Nanobody substitutions against a Nonomuraea polyketide cyclase family protein

Target, a polyketide cyclase / dehydrase and lipid transport protein from Nonomuraea: MYAYEHALDTTAPAAAVWARYAAVNDWTAWDTGLLQVDLEGPFEVGTEGTMTPAGQHTVRFRIVELVTNELFTDETVVAGMTLRFIHRLTETETGTRVVHRVEITGPGAEQIGPAVTSDVPEAMAALVKLAEES

Starting nanobody (VHH): QVQLVESGGGLVQAGDSLRLSCAASGLTFPAYFMGWFRQAPGREREFVASIKRNGTPGYGTDSVKGRFAISRDNAKNTMYLQMNSLKPEDTAVYYCAALRSTYLSSALFYWGQGTQVTVSS

Co-folded model of the target and the binder:
Amino acid sequence: MYAYEHALDTTAPAAAVWARYAAVNDWTAWDTGLLQVDLEGPFEVGTEGTMTPAGQHTVRFRIVELVTNELFTDETVVAGMTLRFIHRLTETETGTRVVHRVEITGPGAEQIGPAVTSDVPEAMAALVKLAEES
Amino acid sequence: QVQLVESGGGLVQAGDSLRLSCAASGLTFPAYFMGWFRQAPGREREFVASIKRNGTPGYGTDSVKGRFAISRDNAKNTMYLQMNSLKPEDTAVYYCAALRSTYLSSALFYWGQGTQVTVSS
């Protein structure tokens, strides 16, 4: 198993950060390699979604954990590996602690893990900047 | 748009060597993690080898390690897999992969169309 975790603090309240997670269709504004992200239902456990990268097949994911303003986890299965993306928010004295965790199981998890997680700190910094500006 | 094109596959005998190439376009190649996966008939696609942007290789199993060597040429946007001492168990379609994370969700795997490697005994 490969596991990676990154944390940062923001002055934004947890609800402001959560609003960015819940606006699934807006994820493409942050990732120009994606043409479309669709959630096939409400933002809750069991709902499936798709991401359409430019020039590639649609990738399916499923929400497997969700507690509003606190936690959501999505899961993808690819090439014999299971990837879980865990997003946790905790209130602090001055705002919110944001923790993103990636867990990968299956053959090759240790080798691909660094690539899957290489942009996590930069993506988190961009996320909290947007949450602070709302 | 991202495109990955494999070449260099073929029919060979046990003990032979092959060199696979993966030509990439539509991405900033030096910024991507690159890898090789393979799929034998009736099996799931499995990890073979990977190469970090700095050239550090990784290998999936001990039987691949020592026989296969992965490399990249960032100036040519090309990744290679040198396969030596081939065995019938190496028979598979070999896929080039480029990998990135999304901001909030799922990893994106960009795949080539694959190149067939067949090793006869």

The target site combines helices, strands and loops. It offers nonpolar side chains, including W27, W30, F85, V116 and L127, alongside polar ones such as D31, H87 and D119. Numbering is sequential along each chain, and residues belong to the binder unless labelled as the target's. All structures and effects described here are computed predictions, with no experimental measurement behind them.

1. L99I is expected to enhance affinity over the starting design. Either side chain at this CDR3 position rests against target I112 and A115, while nearby S101 trades a hydrogen bond to the target's V116 backbone for one to its D119. The β-branched isoleucine may seat the loop differently. This variant becomes the running best.

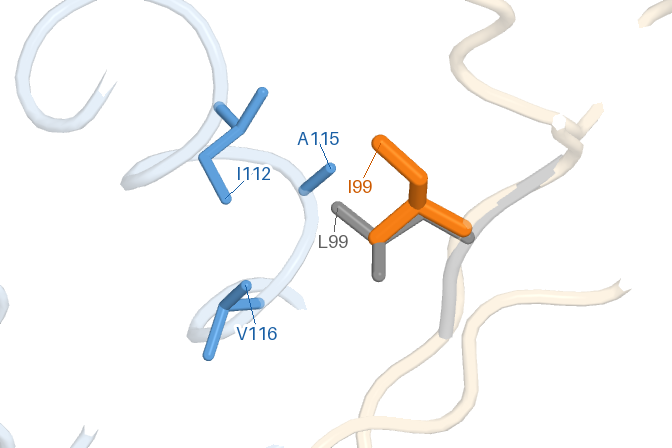
L99I, with the old side chain gray, the new one orange, and target I112, A115 and V116 blue. Only one of the repeated predictions is pictured each time, with dashes for its possible hydrogen bonds; a bond that most other predictions lack is treated as absent in the text.

2. R100N+S101Q+L108M reduces predicted binding. In CDR3, N100 gives up the salt bridge to target D31, Q101 loses the hydrogen bonds to target D119, and M108 exchanges target L34 for V59. Losing the polar links to both aspartates is a plausible cause, and the variant is dropped.

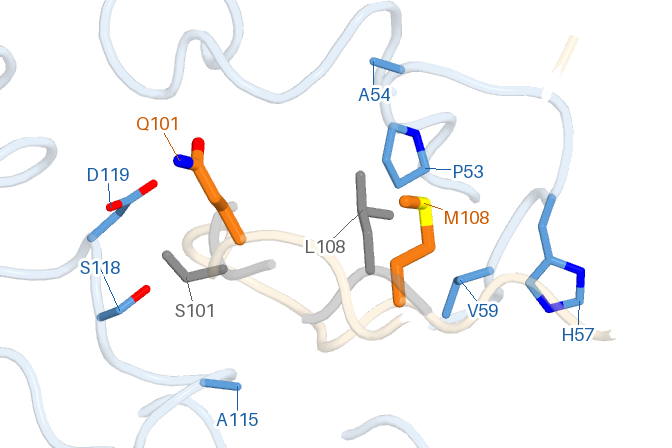
S101Q and L108M, with target P53, V59, S118 and D119.

3. With S101T+Y103F+L104F, predicted binding improves. T101 hydrogen-bonds to the backbone of target V116 and D119 and touches V120. F103 keeps target W30 and trades A123 for A126, L127, L130 and D31, which its backbone also hydrogen-bonds. F104 adds target R20 to the leucine's contacts. Broader nonpolar packing may outweigh the hydrogen bonds lost to target D74 and T76. All three substitutions carry forward.

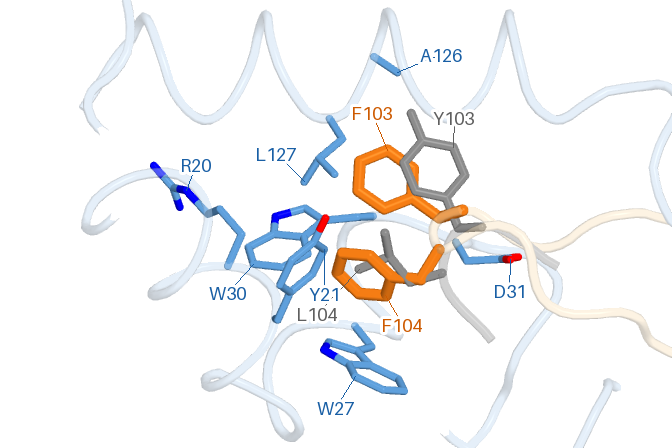
Y103F and L104F among target R20, W27, W30, D31 and L127.

4. F33L+F104Y is far inferior by the score. In CDR1, L33 keeps target A115 and gains I112 but loses P114 and S118. Y104 loses target R20 and W30, along with the backbone hydrogen bond to H87. Its hydroxyl may suit this aromatic pocket poorly, though either substitution could be responsible. Neither is kept.

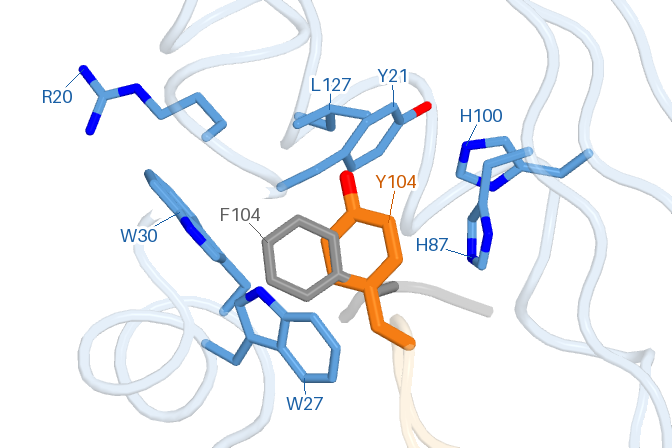
F104Y with target R20, W27, W30, H87 and H100.

5. T102K+F109I is expected to reduce affinity sharply. In the running best, T102 only grazes target D31 and A123, and F109 lies against target V78. This CDR3 variant cannot be placed reliably on the target, so there are no new contacts to explain the result. It is discarded.

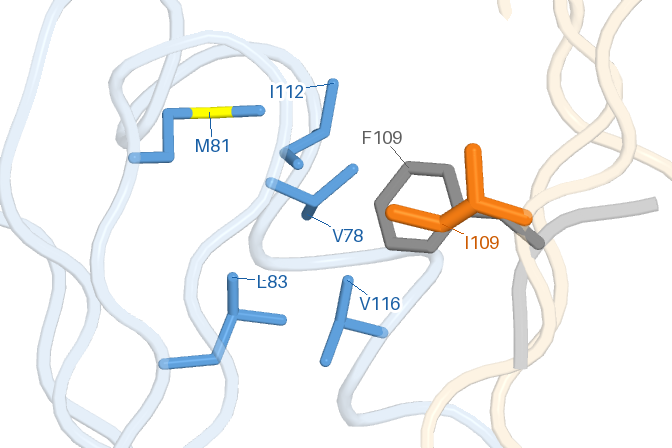
F109I with target V78, L83, I112 and V116.

6. Predicted binding falls steeply with R53N+Y59W+S106T. In CDR2, R53 makes a salt bridge to target D119 and a hydrogen bond to S118, whereas N53 holds no stable contact. Position 59 stays marginal, and T106 adds target M51 to its F85 contact. The missing charge pair probably contributes, and the running best stands.

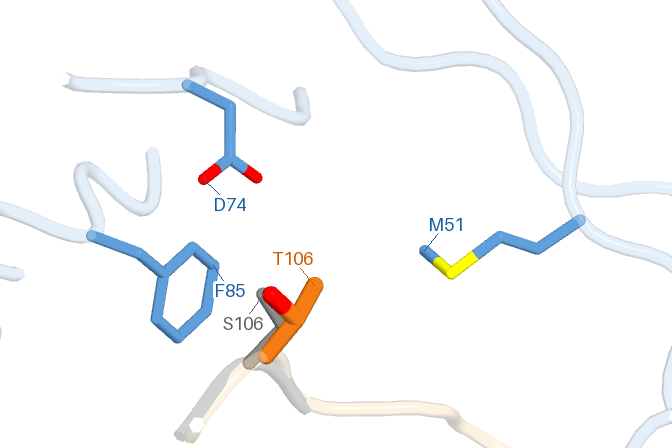
S106T beside target M51, D74 and F85.

7. F33V+S105L greatly reduces predicted binding. Of the target residues under the F33 ring, valine retains only A115. L105 reaches target W27 and M51 but forfeits the serine's hydrogen bond to target H100. The new nonpolar contacts apparently fail to cover these losses, and both substitutions are dropped.

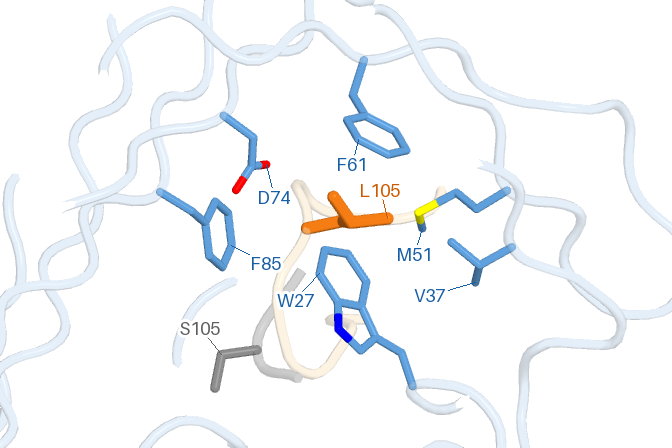
S105L with target W27, M51 and F85, the old binder overlaid on the new pose.

8. K52R+G58Y is inferior by the score. In CDR2, arginine touches target P114 just as lysine does, and tyrosine packs against target Q111, which glycine hardly reaches. These contacts do not account for the decline. The pair is set aside.

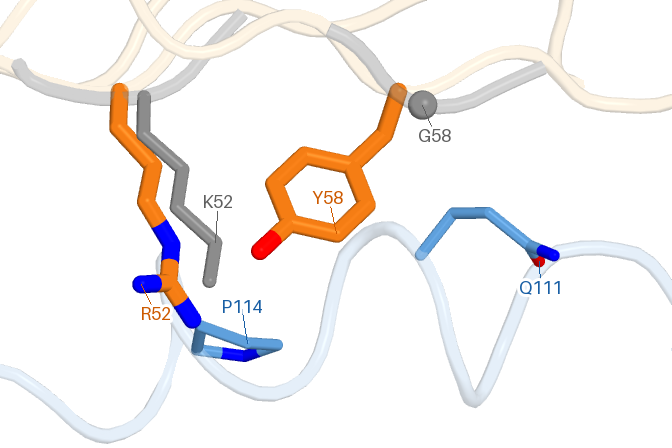
K52R and G58Y next to target Q111 and P114.

9. Y59W+T102D+Y110E is expected to reduce affinity substantially. W59 still only skims target Q111. D102 brings a negative charge close to target D31, and E110 keeps target Q56 but loses the tyrosine's contact with P53. Repulsion and lost ring packing are both plausible costs, and nothing carries forward.

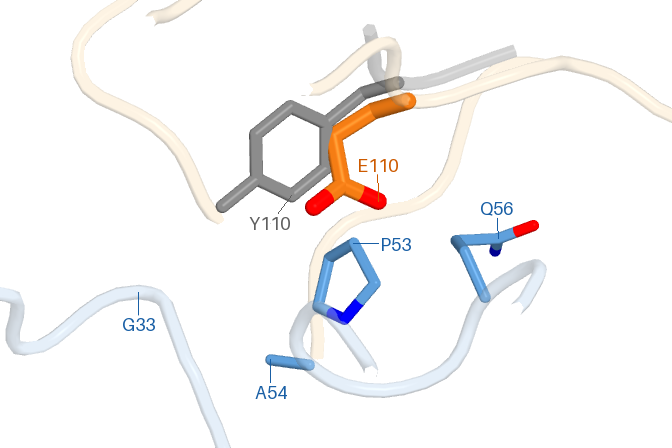
Y110E with target G33, P53, A54 and Q56.

10. F103G alone leaves predicted binding greatly reduced. The ring's packing against target W30, A126, L127 and L130 disappears, and R53 also loses its bonds to target S118 and D119. This single substitution suggests that F103 is an anchor, although glycine's flexibility may add to the damage. F103 stays.

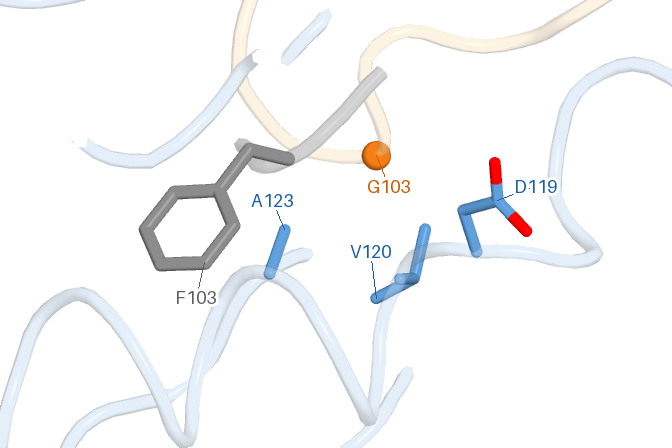
F103G with target D119, V120 and A123, the old binder superimposed on the new pose.

11. By the score, F103N+A107S is far inferior. N103 still touches target W30 and hydrogen-bonds to H100, but loses target A126, L127 and L130. S107 keeps target V116 and loses F85. Polar side chains seem poor replacements on these nonpolar surfaces, and the variant is rejected.

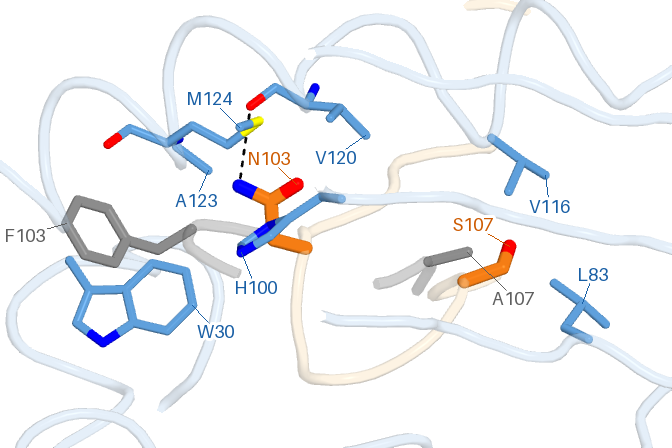
F103N and A107S with target W30, H100 and V116, the old binder overlaid on the new pose.

12. R100K+S106V+Y110W brings a large reduction in predicted binding. K100 preserves the salt bridge to target D31, V106 moves from target F85 to M51, F61 and T76, and W110 adds a hydrogen bond to the target's A54 backbone. However, T101 and F103 lose hydrogen bonds to target V116 and D31, respectively, so local gains may come at the expense of the loop's overall fit. None is retained.

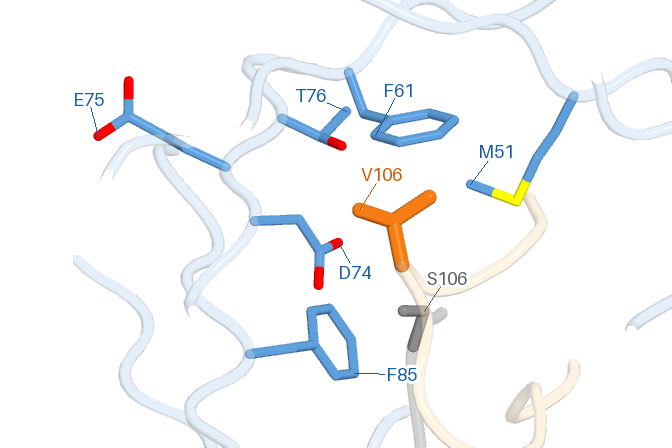
S106V among target M51, F61, T76 and F85.

13. For F33L+S106T, expected affinity is much lower. L33 again loses target P114 and S118, T106 makes only glancing contacts, and K52 and R53 release the same target helix. The F33 ring may help hold CDR2 in place, but its effect is not isolated. The running best is unchanged.

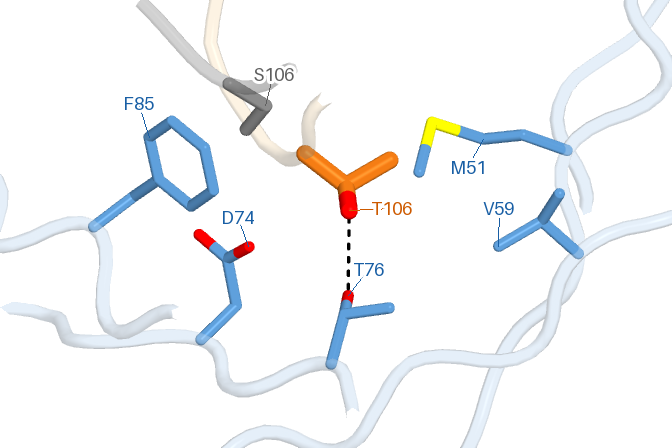
S106T with target M51, D74, T76 and F85.

14. G58A+S106N is superior by the score. A58 sets a methyl group against target Q111, which glycine scarcely touches. N106 keeps the serine's contact with target F85 and adds a hydrogen bond to D74, a natural partner for an amide. Either gain could explain the result, and both substitutions join the running best.

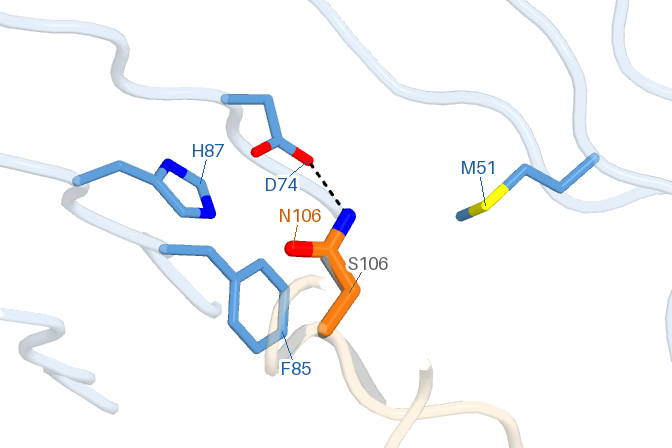
S106N near target M51, D74, F85 and H87.

15. F103G+F109L is expected to reduce affinity severely. It removes both the ring against target W30 and L127 and the ring against target V78, I112 and V116. No dependable bound structure emerges. Since F103G is already damaging alone, the cost of F109L is unclear. Both phenylalanines stay.

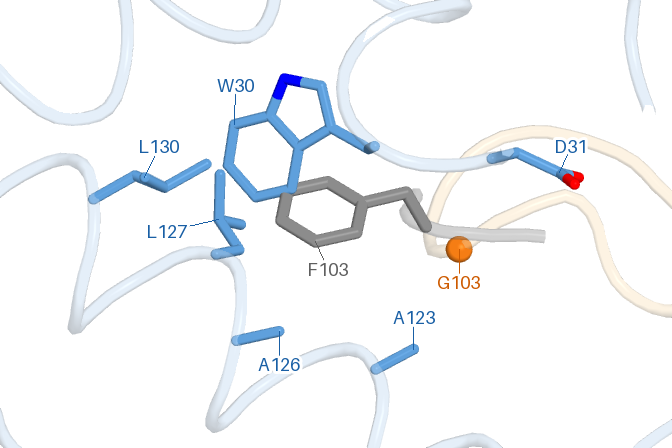
F103G with target W30, D31, A126, L127 and L130.

16. T102G+S105G improves predicted binding. Position 102 remains marginal, while G105 replaces the serine's hydrogen bond to target H100 with a backbone bond to H87. Farther along, F109 gains target L83 and Y110 bonds to the target's G33 backbone, although N106 loses its bond to target D74. The glycines may let CDR3 settle into a better fit, and both are kept.

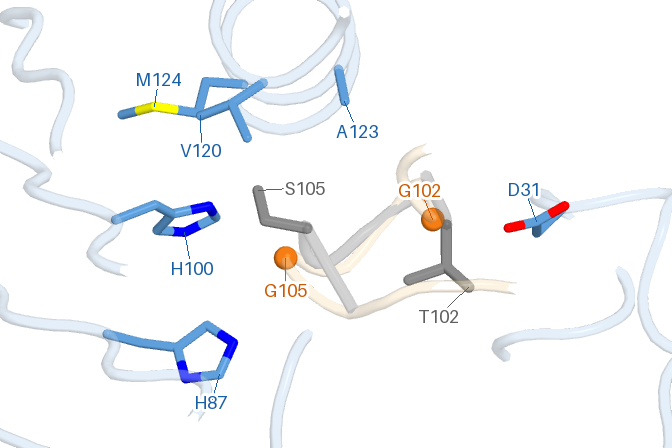
T102G and S105G with target D31, H87, H100 and A123.

The overall best is variant 16, which carries G58A+L99I+S101T+T102G+Y103F+L104F+S105G+N at position 106 in place of serine. Its predicted binding is greatly improved over the start, and its interface is modelled with confidence.

Final sequence: QVQLVESGGGLVQAGDSLRLSCAASGLTFPAYFMGWFRQAPGREREFVASIKRNGTPAYGTDSVKGRFAISRDNAKNTMYLQMNSLKPEDTAVYYCAAIRTGFFGNALFYWGQGTQVTVSS

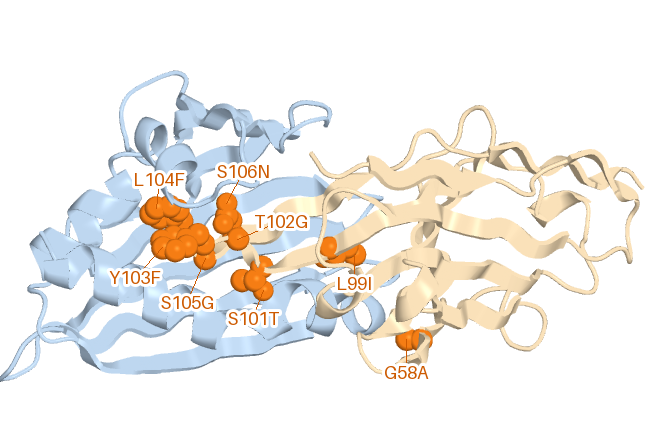
The final complex, with the target pale blue, the binder pale orange and side chains that differ from the start as orange spheres.

The predictions favor an interface carried by an aromatic CDR3. The clearest requirement is a large nonpolar ring at 103, against target W30 and L127. Grouped substitutions also support F104 beside target W27, F109 on target V78, Y110 on target P53 and, in CDR1, F33 on target P114 and A115. Around these rings, the favored design pairs R53 with target D119 and R100 with target D31, and has T101 bonding to the target backbone. Isoleucine is preferred to leucine at 99, and small residues suit 58, 102, 105 and 107. Asparagine is accommodated at 106, though its hydrogen bond does not persist.

Above all, the predictions argue against removing the ring at 103. They also disfavor aliphatic replacements at 33 or 109, losing either salt bridge, charge at 102, bulk at 58 or 105, and β-branching at 106, though each of these warnings rests on variants with several substitutions.